# Fitting a nanobody to a cytochrome c domain

How can a binder grip a surface that is partly polar and partly oily? The target, a cytochrome c domain-containing protein from Thiotrichales, presents helical glutamines alongside loops bearing methionine, proline and phenylalanine. Covering nonpolar groups is generally favorable, but polar groups that lose their water need new hydrogen-bond partners. The binder, a 121-residue nanobody, has to manage both.

Target sequence: MKNISLLKAAGRALRAALLLSAAMLIAAPQVMAGDPLKGGKIYNQQCKQCHGSSGKSTFPGVADFSRGEGLMIADHELLQKIRDGRGMMPAFRGILKDDDISDVITYLRKLRR

Starting nanobody: QVQLVESGGRLVQTGGSLRLSCAASGDTFGIFAMGWFRQAPGKEREFVAAIRGDNGKTYYADSVAGRFTISRDNAKNTVALQMNSLKPEDTAIYYCAALVLTSSGIFHLYWGQGTQVTVSS

A model of the two together, with the target as the first chain:
């Protein structure tokens, strides 16, 4: 019966479309992971003058990222500290987007030894 | 560009009080925070106090908390450090600093030339 063959063909096309849509959705959801290349550019523009090019700073009272200072906390806590600033460290809320800050944090974790 | 000029440093006796002042001039729009640092002979420069322009919040090093008070006069772009109960360990050159947000969204830090505080025993 020709109607059964058309239903089978439509079912395969529908399943293929659903699988392609699901694959596209799955491929997108991990954008939340930080990009250390983008983070490094932001670090050089915004952080380096106080924290040093390698994360080892001689600026007084500034965390030495090469030794992991200030980095022994969860990413969401570190994100909040960068957003709010402290003392002479600027508040980056409204200056850097949360994704930008996540990129910086990923970069900072690479400076730790 | 921002220029910072400290004033008020002098010789005082232990237990005495002293008020430092720092005036900012030049392109002072975008001053985000101002603060004080100090450097004793043979030591590295250390943080003393800061005040934020965005929310007025103050921060102090543990060694000065309860004795020093930072304040800001936004109309004059001036920050002051009231230092009470001074100790010989407070002897240092005191530097003013300002953190300035540029129109490109980049922060830049400026320093004053320093003012000497000497606390005699």

Every structure and binding effect here is computed, and however plausible, none is a measurement. Residues are numbered sequentially along each chain, without an antibody numbering scheme, and CDR1 to CDR3 are the nanobody's variable loops. Substitutions are always in the binder. Each design is built on, and compared with, the best one so far, called the reference. At first this is the starting nanobody.

## CDR3 and the target's glutamines

Is the F107Q variant, altered in CDR3, predicted to retain, exceed or fall short of the binding of the reference? It falls far short. In the reference, binder F107 rests against target P90, F92 and I95 while its backbone hydrogen-bonds to target Q46 and Q49. With glutamine, no reliable binding arrangement emerges. A polar amide is presumably a poor replacement for a ring lying in such a nonpolar patch.

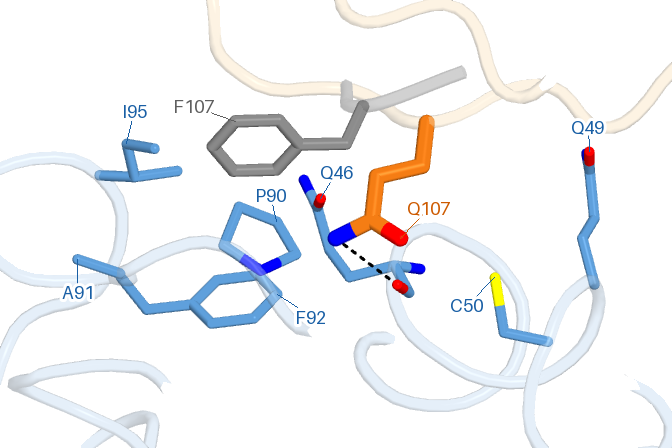
F107Q is shown with target Q46, Q49, P90, F92 and I95, with the old side chain in gray, the new one in orange and target residues in blue. Throughout, dashed lines are the polar contacts of just the one model drawn; the text follows the consensus of the predictions, so the two can differ.

Any predicted binding penalty from I106R, next door in CDR3? Yes, a penalty. Isoleucine only grazes target Q45 and Q46, and arginine does the same, so the contacts leave the result unexplained. Possibly a long, charged side chain costs something here without finding a partner to repay it.

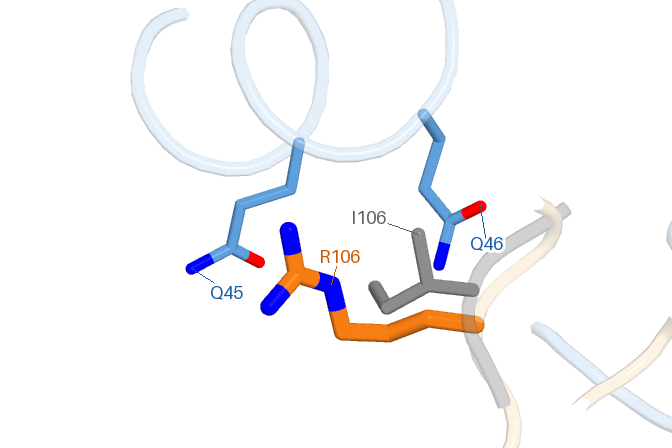
I106R is shown beside target Q45 and Q46.

What is the expected binding outcome of L109R, farther along CDR3? Probably diminished binding. Binder L109 lies against target F59 and hydrogen-bonds through its backbone to target Q49. Arginine keeps these interactions, leans on Q49 and adds a hydrogen bond to that residue's backbone.

However, the whole nanobody shifts. Binder F47, R52 and Y59 gain contacts with target P60, G87 and M88, respectively, but binder F37 loses target P60 and M88, and binder F32 loses target A91. The new interactions apparently do not make up for the disturbed packing.

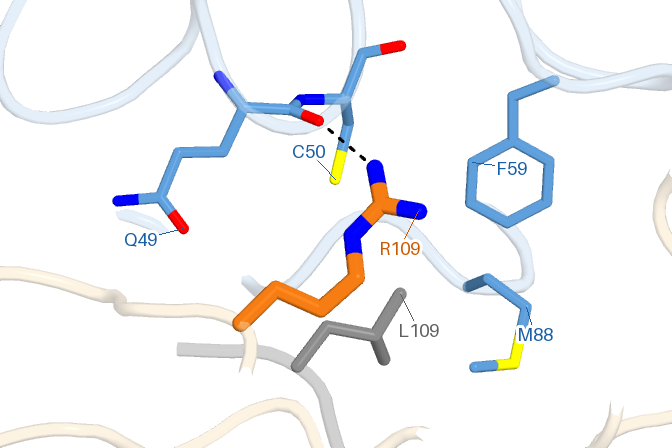
L109R is shown with target Q49, C50, F59 and M88.

## Around target M88 and P90

Does A33V+T102R, in CDR1 and CDR3, retain, exceed or fall short of the reference's modelled binding? It exceeds it and becomes the reference. Binder A33 only skims target G87 and M88, whereas valine reaches both M88 and P90. Binder F47 also gains target M88, though binder F32 loses target A91. Neither threonine nor arginine at 102 makes a lasting contact. Better filling of a nonpolar gap is a plausible explanation, but the substitutions arrive together, so neither can take the credit alone.

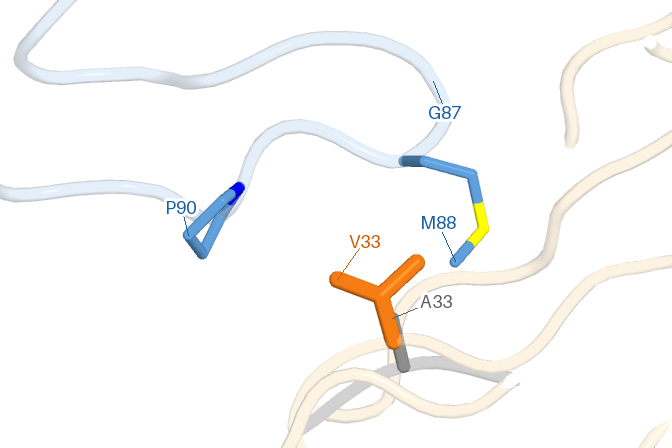
A33V is shown with target G87, M88 and P90.

Any predicted binding penalty from Y59K+L109Q, in CDR2 and CDR3? Yes, a large one. In the reference, binder Y59 covers target R86 and G87, while binder L109 meets target F59 and Q49. The variant yields no dependable model of the complex. Trading a ring and a leucine for polar side chains may weaken separate parts of the interface at once, although this design cannot divide the blame.

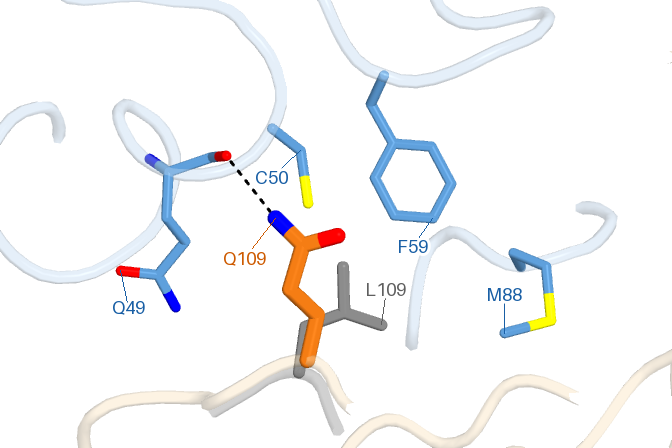
L109Q is shown with target Q49, C50, F59 and M88.

What is the expected binding outcome of Y59K alone? Probably diminished binding. Lysine gives up the tyrosine's contacts with target R86 and G87 and merely brushes target M88. Binder V33 also loses target P90, and binder R52 loses a hydrogen bond to the backbone of target M89. A positive charge may be unwelcome near the target's arginine. The decline is milder than with Y59K+L109Q, which suggests that L109Q adds harm of its own, at least in that pairing.

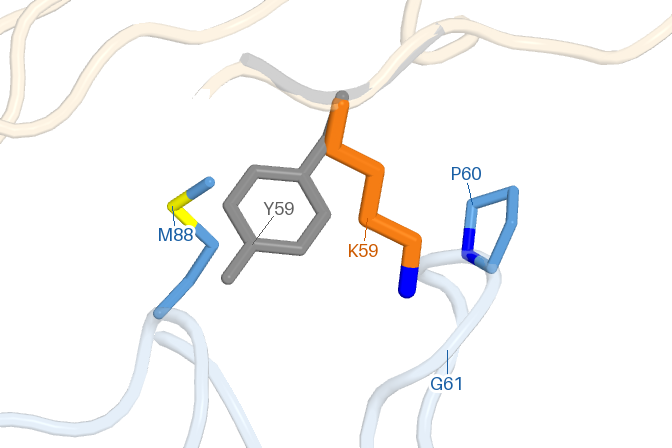
Y59K is shown near target P60, G61 and M88, with the old binder laid onto the new pose.

Is G35L+L99H, in CDR1 and CDR3, predicted to retain, exceed or fall short of the reference's binding? It falls short. Leucine at 35 presses against target M88, which glycine scarcely reaches. Histidine at 99 keeps the old leucine's contact with target P90 and adds a hydrogen bond to the M88 backbone. Meanwhile, binder Y59 loses target R86, and the backbone of binder F107 loses its hydrogen bond to target Q49. Crowding near M88 may displace these neighbors, and either substitution could be responsible.

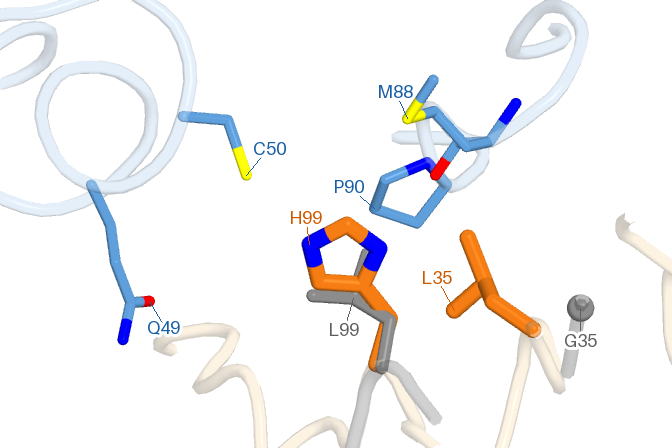
G35L+L99H is shown with target Q49, C50, M88 and P90.

## The flanks at target R86 and Q45

Any predicted binding penalty from Y59V in CDR2? None, and no bonus either, so the reference stays. Valine remains against target G87 but no longer reaches target R86. Neither the aromatic ring nor its contact with R86 appears to be essential.

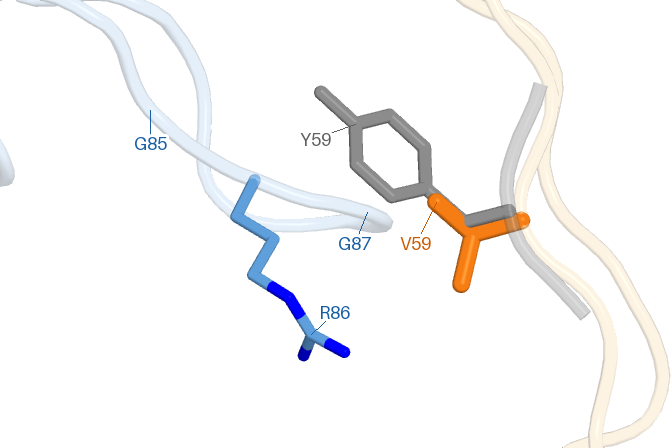
Y59V is shown with target G85, R86 and G87.

What is the expected binding outcome of Y59A, at the same position? Probably diminished binding. Alanine holds no steady contact with the target, giving up both R86 and G87, and binder V33 slips off target P90. These losses may contribute, though they do not establish that position 59 must always touch the target.

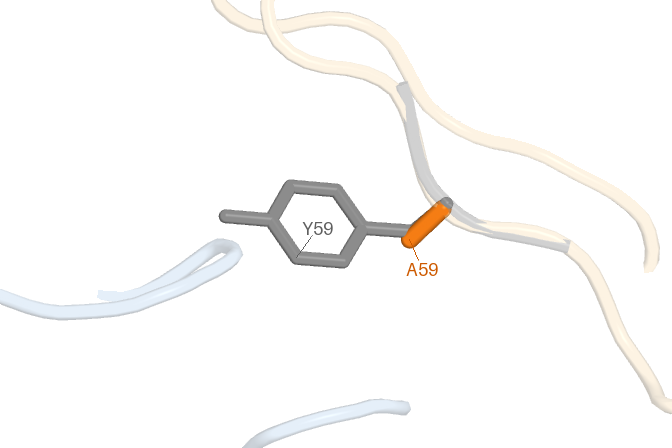
Y59A is shown with the old binder laid onto the new pose and no target residue close enough to draw.

Does I106N, back in CDR3, retain, exceed or fall short of the reference's computed binding? It falls short. In the current reference, binder I106 sits against both target Q45 and Q46. Asparagine keeps only Q45, and binder V33 loses target P90. Pairing an amide with glutamines might look attractive, but no new hydrogen bond appears. Isoleucine may instead be using the nonpolar stems of those side chains.

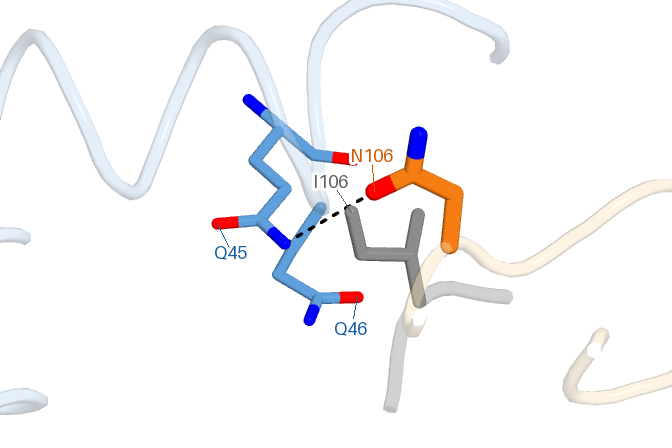
I106N is shown beside target Q45 and Q46.

Any predicted binding penalty from I106V? None, but no gain, and the reference is unchanged. Valine is one carbon smaller than isoleucine, yet stays against both target Q45 and Q46. It is still branched and nonpolar, which seems to be enough here.

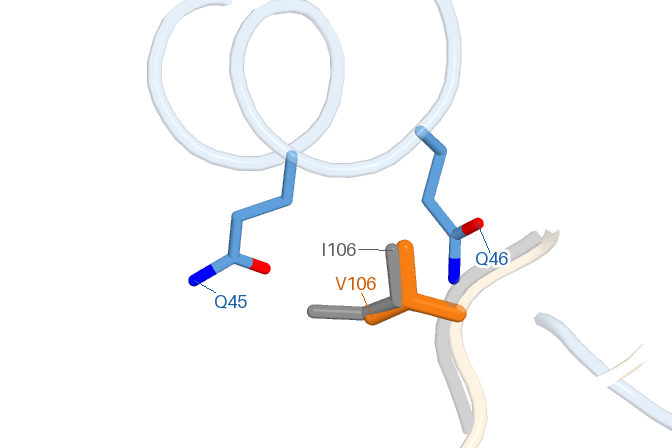
I106V is shown beside target Q45 and Q46.

## Along the target loop from G87 to P90

What is the expected binding outcome of V33I+L99D, in CDR1 and CDR3? Probably greatly diminished binding. In the reference, binder V33 touches target M88 and P90, and binder L99 also touches P90. The variant cannot be placed on the target with any confidence. Burying aspartate's charge beside a proline ring is the likelier difficulty, but the larger isoleucine could also crowd the site, and the effects are not separated.

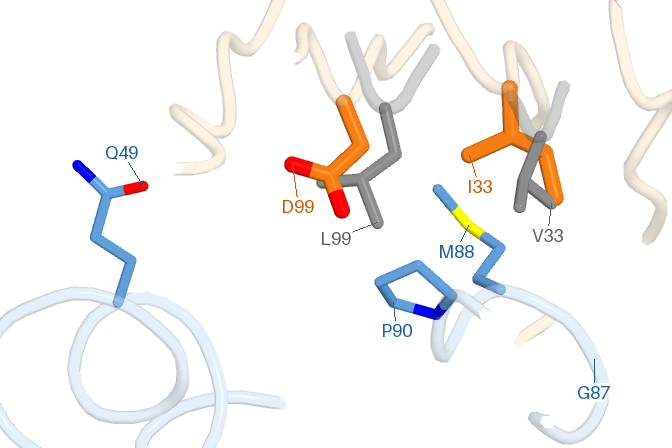
V33I+L99D is shown with target Q49, G87, M88 and P90.

Is A50L, in CDR2, predicted to retain, exceed or fall short of the reference's binding? It exceeds it and is carried forward as the new reference. Leucine meets the same target residues as alanine, G87 and M88, but offers more nonpolar surface. Since G87 has no side chain, there is plausibly room to fill. The gain comes even though binder V33 loses target P90 and binder F47 loses target M88, so a lost contact need not mean a worse design.

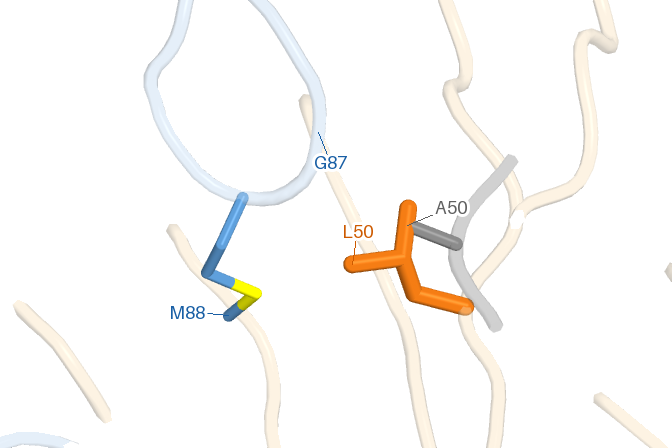
A50L is shown with target G87 and M88.

Any predicted binding penalty from Y59G in CDR2? None, and no bonus, so tyrosine stays. In this reference, binder Y59 lies against target G87 and hydrogen-bonds to its backbone, while glycine makes no lasting contact. The contacts do not explain why glycine is tolerated when alanine is not. The designs differ in background, however, and binder L50 may now cover G87 well enough to make position 59 less important.

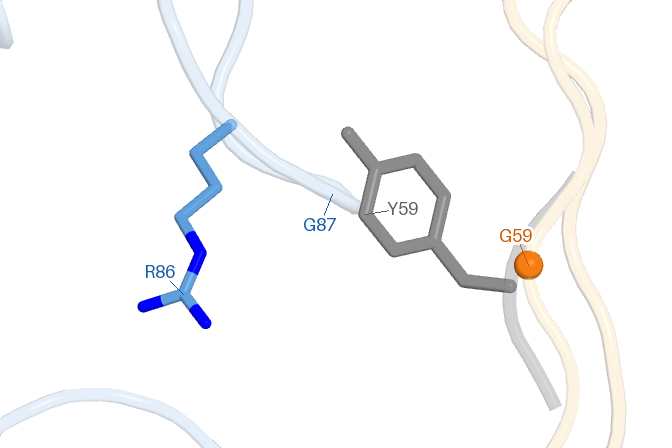
Y59G is shown near target R86 and G87.

## CDR3 from target Q45 to P90

What is the expected binding outcome of G105P in CDR3? Probably diminished binding. The backbone hydrogen bond from this position to target Q46 survives, but binder L101 loses its contact with target I95. Proline restricts the backbone far more than glycine does, so it may reshape the loop enough to pull L101 away.

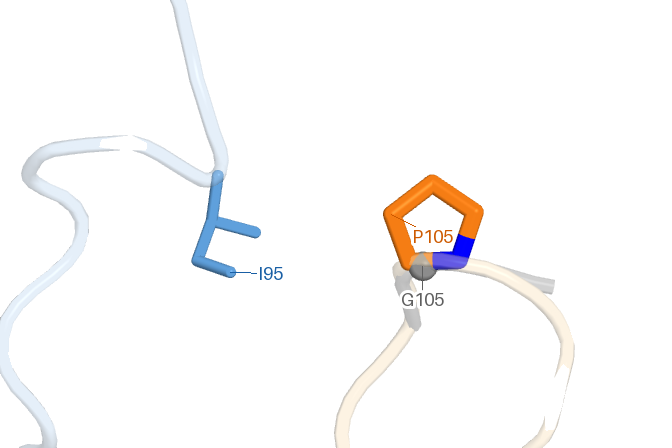
G105P is shown with target I95.

Does F107N, also in CDR3, retain, exceed or fall short of the reference's modelled binding? It falls far short. As with glutamine, no trustworthy complex is obtained. Asparagine could in principle make the same backbone hydrogen bonds to target Q46 and Q49, but it cannot cover target P90, F92 and I95 as phenylalanine does. Together, the amide variants suggest that the ring anchors this loop.

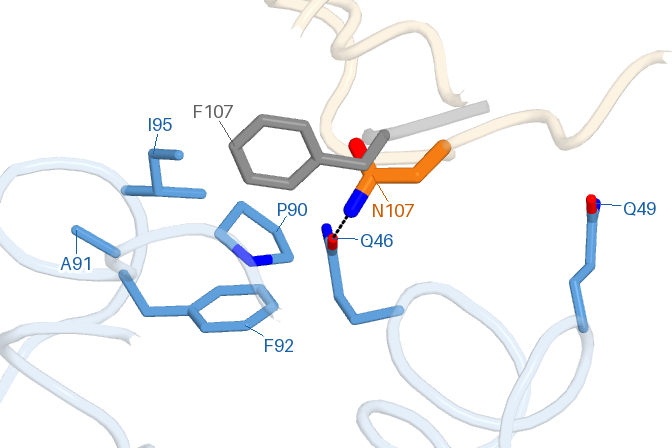
F107N is shown with target Q46, Q49, P90, F92 and I95.

Any predicted binding penalty from I106T, at the neighboring position? Yes, a penalty. Threonine keeps isoleucine's contact with target Q46 but loses target Q45. It has nearly the shape of valine, which is tolerated on the previous reference, with a hydroxyl in place of a methyl. Taken with arginine and asparagine, this points to a preference for nonpolar character at 106.

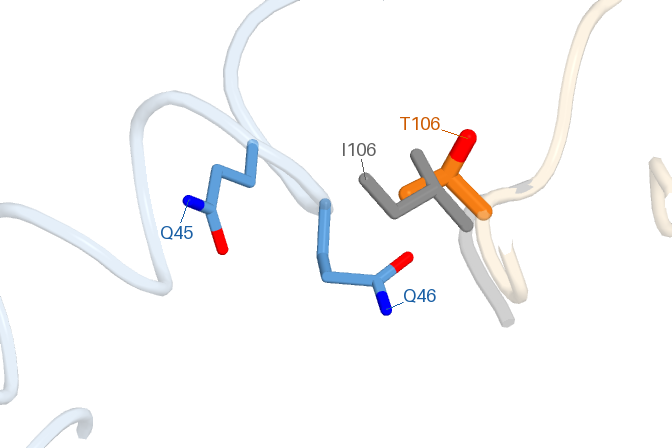
I106T is shown beside target Q45 and Q46.

What is the expected binding outcome of L99M, at the base of CDR3? Probably improved binding, and this design becomes the reference. Methionine rests on target P90, as leucine does. Binder F32 now reaches P90 too, while binder Y59 stops resting against target G87. An unbranched, flexible side chain may settle around the proline more easily while keeping the region nonpolar.

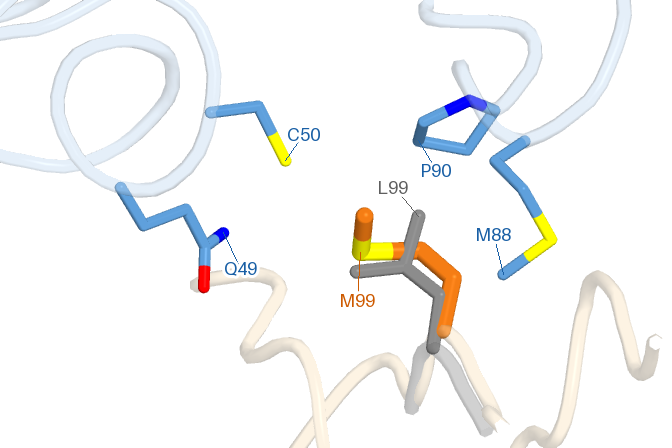
L99M is shown with target Q49, C50, M88 and P90.

## The interface as a whole

The best design carries A33V+A50L+L99M+T102R. It is predicted to bind far better than the starting nanobody, and its interface is modelled with confidence.

Final nanobody: QVQLVESGGRLVQTGGSLRLSCAASGDTFGIFVMGWFRQAPGKEREFVALIRGDNGKTYYADSVAGRFTISRDNAKNTVALQMNSLKPEDTAIYYCAAMVLRSSGIFHLYWGQGTQVTVSS

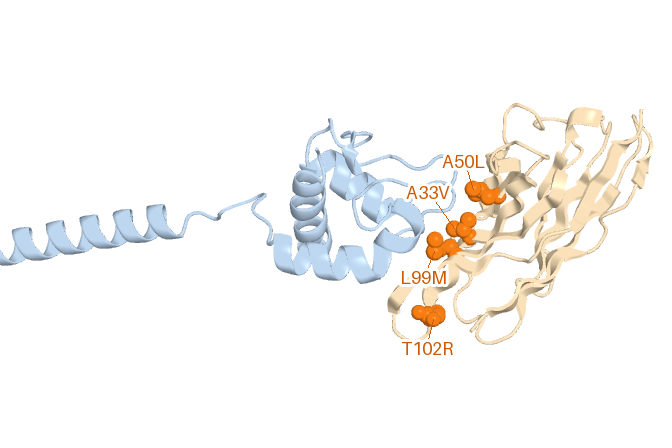
The whole final complex is shown with the target in pale blue, the binder in pale orange and side chains that differ from the start as orange spheres.

What does this target want from a binder? The predictions favor nonpolar coverage of its loop from G87 to F92 and of nearby I95. Binder F107 appears central, with its ring against target P90, F92 and I95. Leucine at 50 suits target G87 and M88, and methionine at 99 suits P90. Valine at 33 also covers M88, though its benefit is never separated from T102R. Binder F32 and L101 complete this patch, while F37, L109 and W111 gather around target F59.

Much of the polar recognition involves backbone atoms. The backbones of binder G105, F107 and L109 hydrogen-bond to target Q46 and Q49, and binder R52 bonds to the backbone of target D84, G87 and M89. Even beside the glutamines, the predictions favor isoleucine or valine at 106. Position 59 is less clear-cut, tolerating valine or glycine in the backgrounds tried, but not lysine or alanine.

The predictions argue against amides at 107, polar or charged side chains at 106, arginine at 109 and proline at 105. Glutamine at 109 and histidine or aspartate at 99 are also suspect, though each appears only alongside another substitution. Overall, they favor a closer nonpolar fit around target M88 and P90 over extra hydrogen bonds that come with losses elsewhere.